Mutations at the interface between a nanobody and a DUF6641 family protein

The target is a DUF6641 family protein from Terasakiella, possibly a single domain of it.

Target sequence: MMMTYLEKLKLEKEQKMNNQSPFERAKTKLLVNLDKQLKAAEAMVKGEKHLVERFAFVKADDGSKVKTLVKRPVRKWYWRDATGLVRFAVRVRNKRLELAAGKTDIVVGDDKELPAAIGVVMDAVKAGELDEPIRLTV

Starting nanobody, numbered sequentially along the chain: EVQLVESGGGQVETGGSLRLSCQASGSTSSILAIAWFRQRPGKEREFVATISITGGRKTYGSSVKGRFTISRDNAKSTVYLQMNSLKPEDTAVYYCYAVNFLSDSWGQGTQVTVSS

Computed backbone of the complex, before any changes:
Amino acid sequence: MMMTYLEKLKLEKEQKMNNQSPFERAKTKLLVNLDKQLKAAEAMVKGEKHLVERFAFVKADDGSKVKTLVKRPVRKWYWRDATGLVRFAVRVRNKRLELAAGKTDIVVGDDKELPAAIGVVMDAVKAGELDEPIRLTV
Amino acid sequence: EVQLVESGGGQVETGGSLRLSCQASGSTSSILAIAWFRQRPGKEREFVATISITGGRKTYGSSVKGRFTISRDNAKSTVYLQMNSLKPEDTAVYYCYAVNFLSDSWGQGTQVTVSS
């Protein structure tokens, strides 16, 4: 019996690409954004700036807008409150994530402690401790 | 739990000075910052000064900046508020406040009265 060309190959059903749920996409994006916050905070502690690459439309000499890769600061999720303490808030889709009943802000104290605090939040996300508030955003 | 005991309040004439003390005891290793607030007659509590524990960053309310100095003695778990060039508007109950990782703590307050 002659084999067809396809019979010489190991054929399998379609491998489904990982199509994450809305929750899984939000969690993955949150971790990426937290890493950006961590790198920005580490740079701030060193007295340096942290720039990330993003696309922006920039006006060319002929007046057209060209999609260009530019370097820009991260939008910070941390600030100094009126009493001088550093606060950090986790954001999903421009909203502060409720980390406990009625609480969105992490009081960090000194800016030197901010990288460690962000690290703890990243670990909490990886451990599933923020899954419920993340689900509420989707 | 953290306990805070204020001392050093009293009466002083305009232009005078007082030094307030806030001694912290109990679970003090979890304190992020110690602050002073005050409550003037008929007004809400307002921020006076903060010192952060790790970095020692000092922050002052605009009405006291340049006249008040916050400081800390780590060996005695004590935070001080040196109040110079006192004005009648500084008359208030002064509260020590500990920003704690788990829960915040207030002292019972000490009266400062500045006579004209």

None of these binders has been made or assayed, and all structures and effects on binding are predictions.

The first step mutates the binder's Thr50 to Asp, which would seem to lower the predicted affinity. In the parent, the best design so far, this CDR2 threonine hydrogen-bonds to the backbone of the target's Thr83 and rests against its Leu85. The variant has no reliable binding pose. Aspartate lacks the threonine's hydroxyl and methyl, and its charge is probably costly to bury beside a leucine.

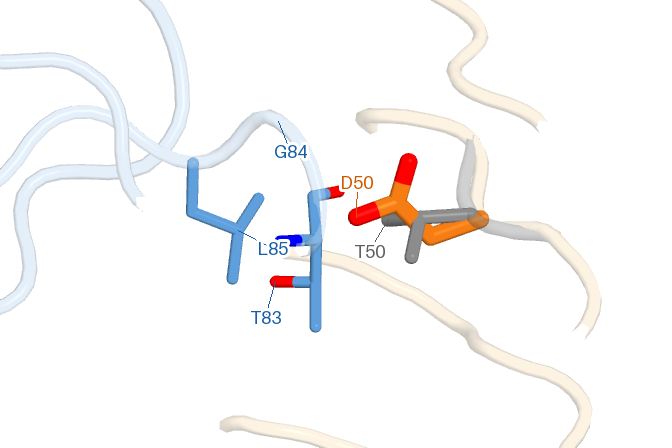
Thr50 to Asp on the parent's pose near the target's Thr83, Gly84 and Leu85, with the old side chain gray, the new one orange and target residues blue. Here and below, any dashes link polar atoms that lie close in one sampled model; the text goes by what most predictions agree on, which may be fewer bonds.

With Leu32 to Phe and Thr54 to Asp together, the binder is expected to bind less tightly. Leu32, in CDR1, lies against the target's Val107, while Thr54, in CDR2, hydrogen-bonds to the target's Glu113 and, through its backbone, to Asp110. The variant cannot be placed with confidence. An aspartate facing two carboxylates is a plausible cause, though the phenylalanine may also contribute.

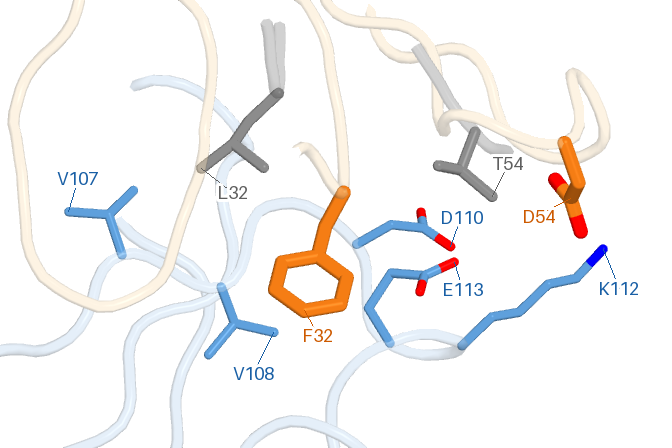
Leu32 to Phe and Thr54 to Asp near the target's Val107, Asp110 and Glu113.

Pairing Leu32 to Phe with Thr50 to Arg sends predicted binding downward. No dependable pose replaces the parent's contacts with the target's Val107, Thr83 and Leu85. Arginine may be too long and too polar for the space Thr50 occupies, but it cannot be judged apart from Phe32.

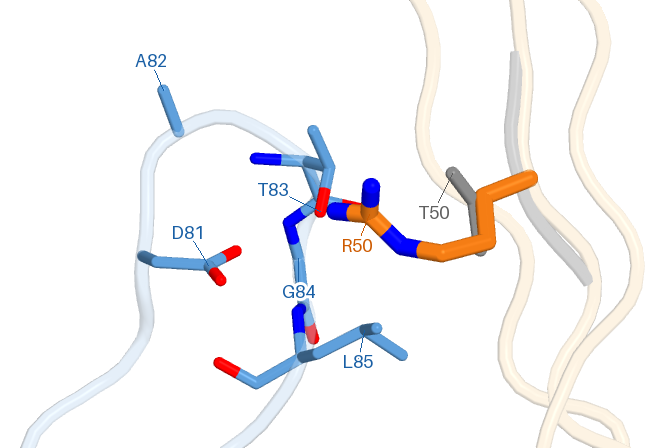
Thr50 to Arg on the parent's pose near the target's Thr83, Gly84 and Leu85.

Arg57 to Pro is judged a loss in modelled affinity. This CDR2 arginine lies against the target's Arg80, so removing it relieves a close approach of like charges, yet the variant has no well-defined pose. Arginines can stack despite their charge, and that contact may be useful. Proline may also distort the loop.

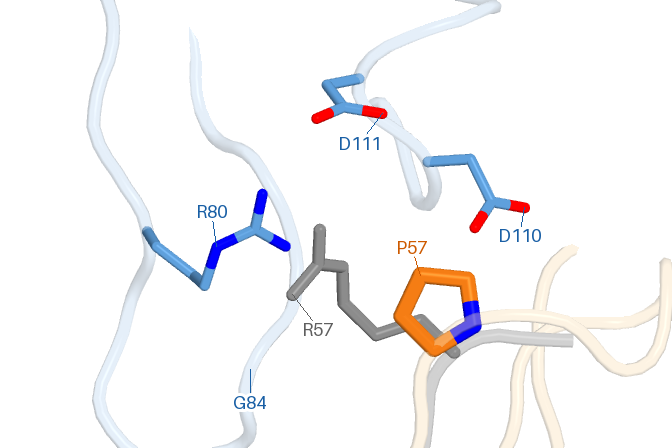
Arg57 to Pro on the parent's pose near the target's Arg80 and Asp110.

The variant carrying Ala33 to Leu is predicted to bind more loosely than the parent. The methyl group of Ala33, in CDR1, meets the target's Leu85. Leucine is chemically a natural partner for it, but the pose becomes uncertain, which suggests that there is little room for a larger side chain.

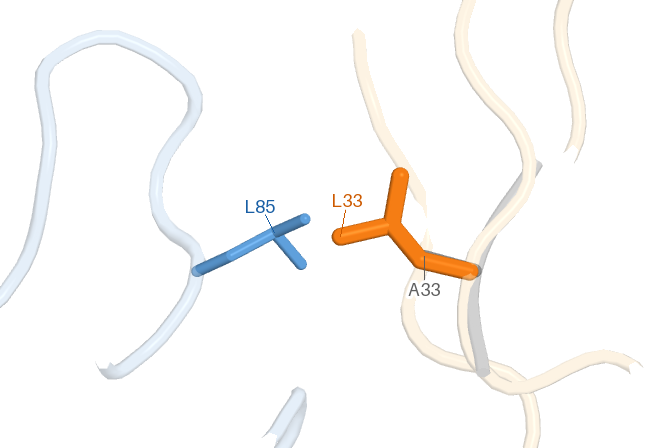
Ala33 to Leu on the parent's pose beside the target's Leu85.

It would seem that Leu32 to Ile leaves the predicted affinity about where it was. Whereas leucine packs against the target's Val107, isoleucine only grazes Val107, Val108 and Gly109, and the backbone hydrogen bond from the binder's Thr54 to the target's Asp110 disappears. The exact shape of the aliphatic group appears to matter little, and the parent is retained.

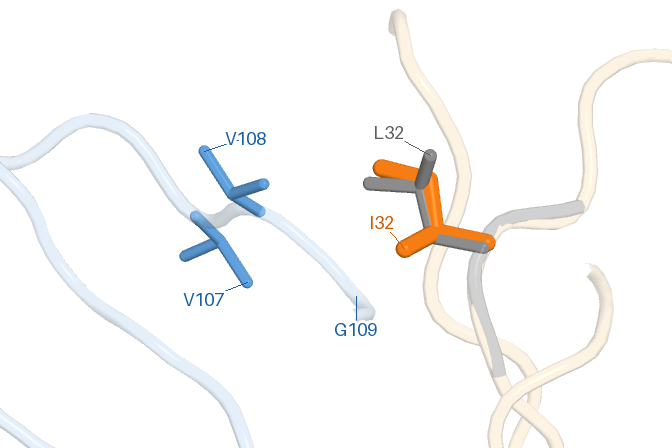
Leu32 to Ile beside the target's Val107, Val108 and Gly109.

With Thr59 to Leu, weaker binding is expected. The CDR2 threonine sits against the target's Thr83 and Gly84, where a loop runs into a strand, and the leucine variant finds no convincing pose. A surface made largely of backbone probably suits a short, partly polar side chain better than a longer hydrocarbon.

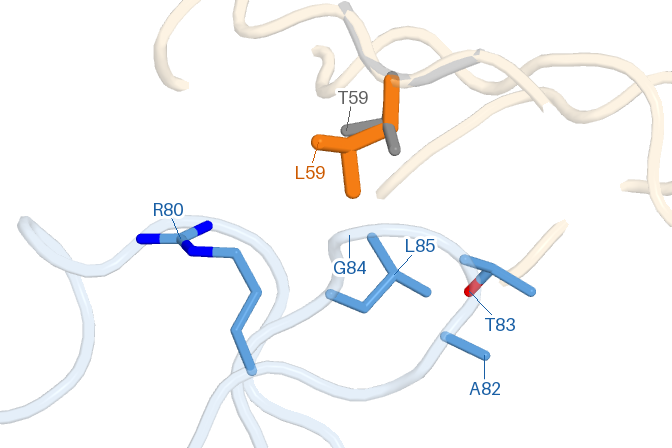
Thr59 to Leu on the parent's pose near the target's Thr83 and Gly84.

For Ser52 to Val combined with Arg57 to Ile, the predicted change in binding is downward. Ser52, in CDR2, hydrogen-bonds to the target's Asp110, and Arg57 contacts its Arg80. The variant's placement is unreliable. Valine has no hydroxyl to offer the aspartate and isoleucine cannot stack as arginine does, so either mutation could be responsible.

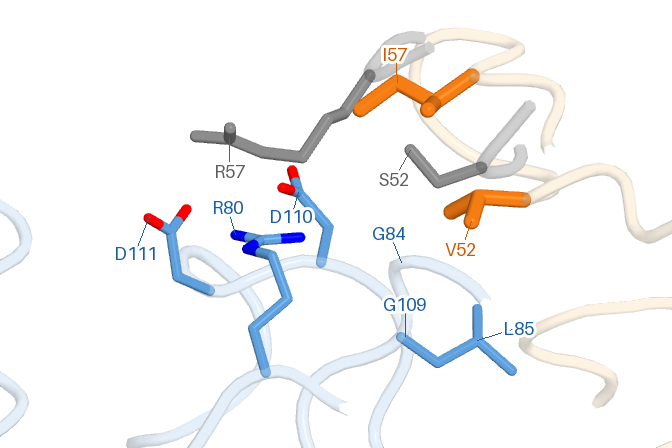
Ser52 to Val and Arg57 to Ile near the target's Arg80 and Asp110.

Ser52 to Thr, together with Ser103 to Trp, is judged a gain in modelled affinity, and this variant becomes the parent. Threonine keeps the hydrogen bond to the target's Asp110 and now also packs against that residue, although the binder's Thr54 loses its backbone bond to it. Position 103, in CDR3, makes no lasting contact as either serine or tryptophan. The contacts point toward the threonine, which combines a hydroxyl with an extra methyl, but the two mutations are not separated.

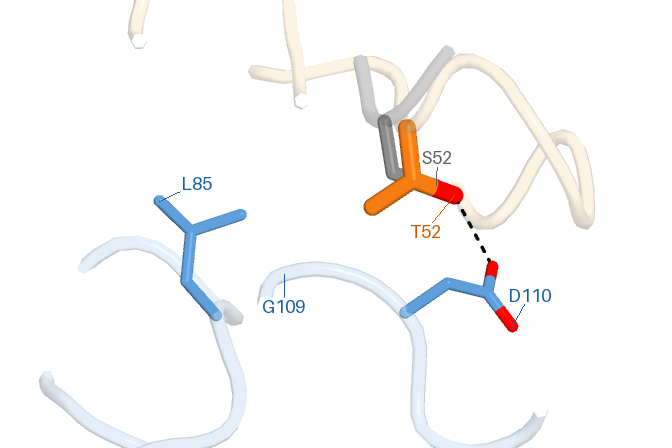
Ser52 to Thr near the target's Leu85, Gly109 and Asp110.

A variant with Arg57 to Leu and Thr59 to Leu is predicted to bind far more loosely than the new parent. Both residues facing the target's Arg80, Thr83 and Gly84 are replaced, and no trustworthy pose remains. Leu59 is already unfavorable alone in the starting design, and this polar patch probably offers little to a second leucine.

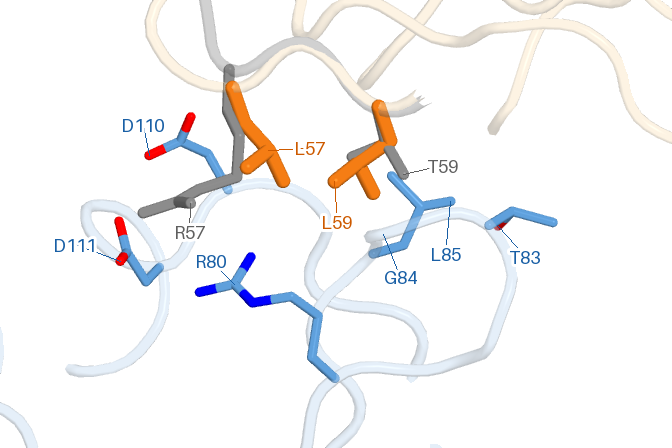
Arg57 to Leu and Thr59 to Leu on the parent's pose near the target's Arg80, Thr83 and Gly84.

It would seem that Leu32 to Arg and Phe101 to Tyr together raise the predicted affinity, and both are carried forward. In the parent, Leu32 only brushes the target's Val107 and Val108. Arginine packs against Val108 and forms a salt bridge with Glu113, on a target helix. In CDR3, Phe101 has no persistent contact, whereas Tyr101 lies against the target's Ile106, Val108 and Ala117 and makes a backbone-to-backbone hydrogen bond with Val107, as neighboring strands do.

The surrounding contacts shift as well. The binder's Val99 moves from the target's Leu85 to Val107, its Leu102 reaches the target's Leu99, and its Thr54 recovers the backbone bond to Asp110. Charge pairing and a better seated CDR3 are both plausible sources of the gain.

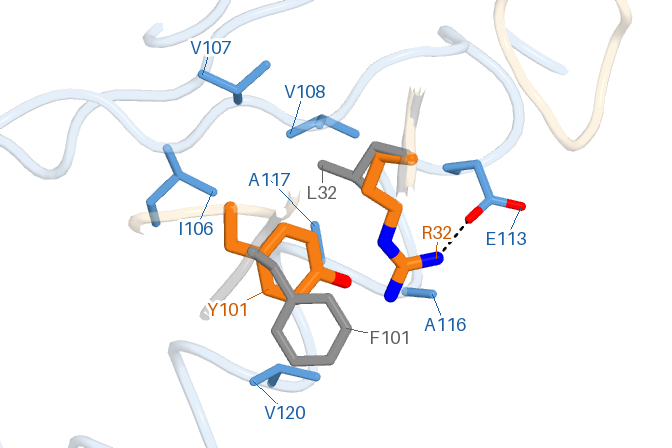
Leu32 to Arg and Phe101 to Tyr, with the old binder laid onto the new pose, near the target's Ile106, Val107, Val108 and Glu113.

With Arg57 to Ser and Tyr101 back to Phe, the binder is expected to bind less tightly. The short serine gives up the contact with the target's Arg80. Phenylalanine pairs its backbone with the target's Val108 instead of Val107 and packs against Val108, Glu113, Ala116, Ala117 and Val120. Elsewhere, the binder's Arg32 and Thr54 gain packing against the target's Glu113 and Lys112, respectively, but Arg32 leaves Val108, Ala33 leaves Leu85, and Thr52 loses its hydrogen bond to Asp110. The shifted arrangement appears to cost more than the new packing returns, whichever mutation causes it.

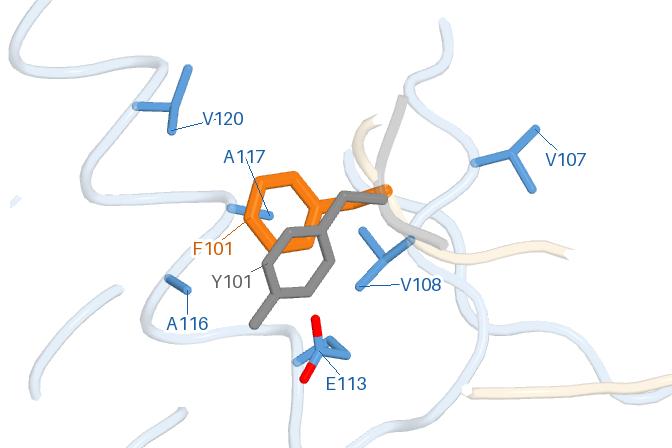
Tyr101 to Phe, with the old binder laid onto the new pose, near the target's Val107, Val108, Glu113 and Ala117.

Thr59 to Tyr moves predicted binding downward. Tyrosine keeps the contact with the target's Gly84 and gives up Thr83, instead lying against Arg80 and hydrogen-bonding to it. The binder's Arg57 leaves Arg80 and forms a salt bridge with the target's Asp111, while Arg32 loses its packing on Val108 and Thr54 its backbone bond to Asp110. As with leucine, a larger residue here seems to disturb the fit, and the new polar bonds do not compensate.

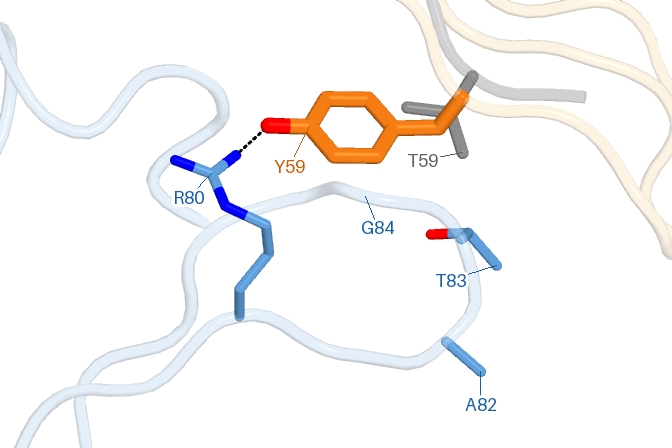
Thr59 to Tyr near the target's Arg80, Thr83 and Gly84.

Val99 to Ala is judged a gain in modelled affinity and enters the parent. This CDR3 position packs against the target's Val107 with either side chain. The binder's Tyr101 loses contact with the target's Val108 and Ala117, and its Leu102 loses a backbone hydrogen bond to the target's Lys103. These changes do not explain the improvement, although the smaller residue may relieve crowding against the strand.

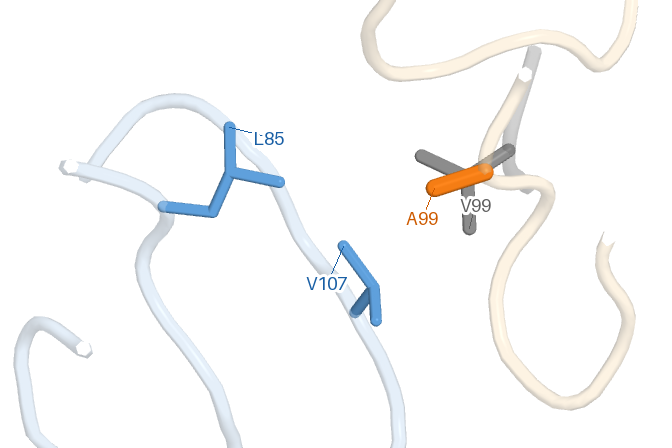
Val99 to Ala near the target's Leu85 and Val107.

The variant with Asp104 to Glu is predicted to bind far more loosely than the parent. The CDR3 aspartate makes only glancing contact with the target's Lys103, glutamate makes no stable contact, and the binder's Leu102 regains its backbone bond to that lysine. Such small differences do not account for so large a loss. An effect on the shape of CDR3 is one possibility.

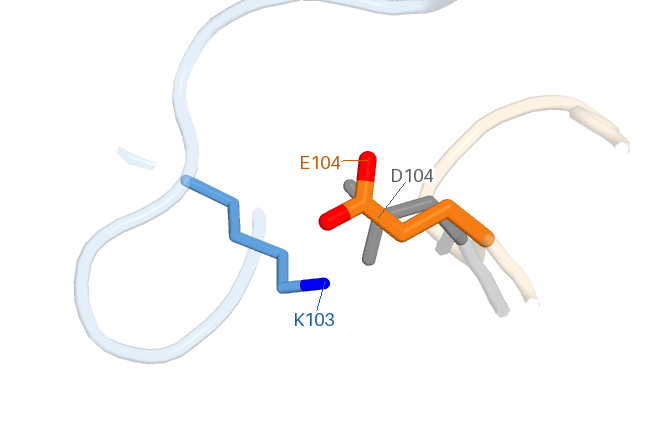
Asp104 to Glu near the target's Lys103.

It would seem that Gly55 to Thr and Asn100 to Thr together leave the predicted affinity essentially unchanged. In CDR2, Thr55 keeps the glycine's backbone bond to the target's Asp110 and adds a further hydrogen bond and packing, and the binder's Thr54 also settles against Asp110. In CDR3, Asn100 has no regular contact and threonine merely skims the target's Val107. The aspartate may already be well satisfied, or the mutations may offset each other. Neither is retained.

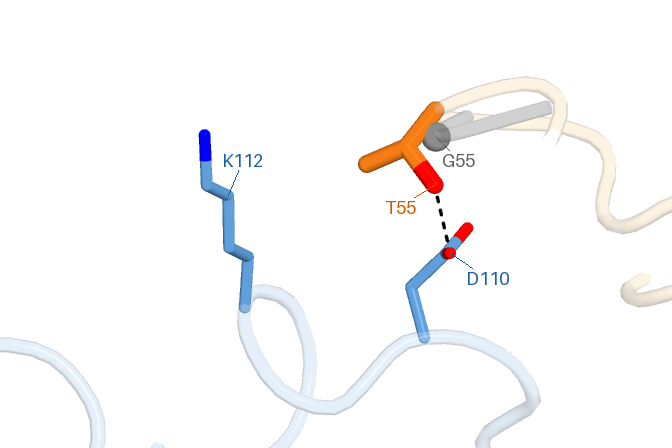
Gly55 to Thr near the target's Asp110 and Lys112.

The best design overall is therefore the parent established by Val99 to Ala, which also carries Leu32 to Arg, Ser52 to Thr, Phe101 to Tyr and Ser103 to Trp. It has a confidently modelled interface and is predicted to bind far better than the starting nanobody.

Final sequence: EVQLVESGGGQVETGGSLRLSCQASGSTSSIRAIAWFRQRPGKEREFVATITITGGRKTYGSSVKGRFTISRDNAKSTVYLQMNSLKPEDTAVYYCYAANYLWDSWGQGTQVTVSS

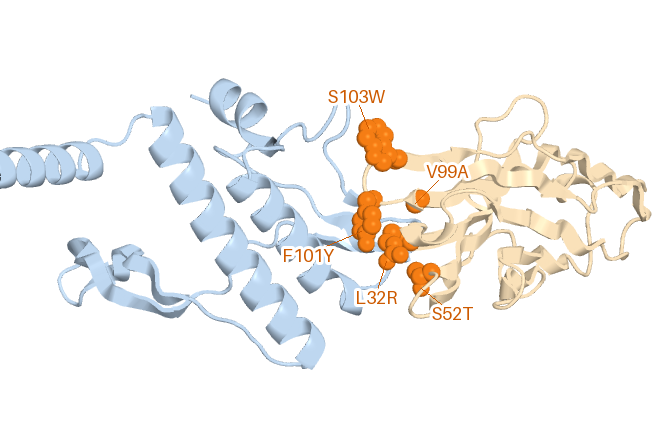
The final complex, with the target pale blue, the binder pale orange and the side chains that differ from the start as orange spheres.

Around the target's Thr83, Gly84 and Leu85, the predictions favor compact binder residues, namely Ala33, Thr50 and Thr59, beside the framework's Phe47, which rests on Thr83. They disfavor added bulk at binder positions 33 and 59 and charge at 50. Arg57 is best kept despite facing the target's Arg80, since every variant lacking it fares worse in the models, though only proline is tried alone. At the target's acidic Asp110 and Glu113, the favored arrangement is a hydroxyl at binder position 52, backbone hydrogen bonds from 54 and 55, and an arginine at 32. Variants with Val52 or Asp54 are disfavored, although each carries a second mutation.

Along the target's strand at Ile106 and Val107, the predictions favor a small Ala99 in the binder and a Tyr101 that packs against Ile106 and pairs its backbone with Val107. In the final model, the binder's Leu102 covers the target's Leu99 and Ile106, and its Trp103 lies against the target's Ala100 and Lys103, so large nonpolar side chains appear to suit this edge. Binder position 104 is best left as aspartate, since even lengthening it to glutamate is predicted to weaken binding greatly.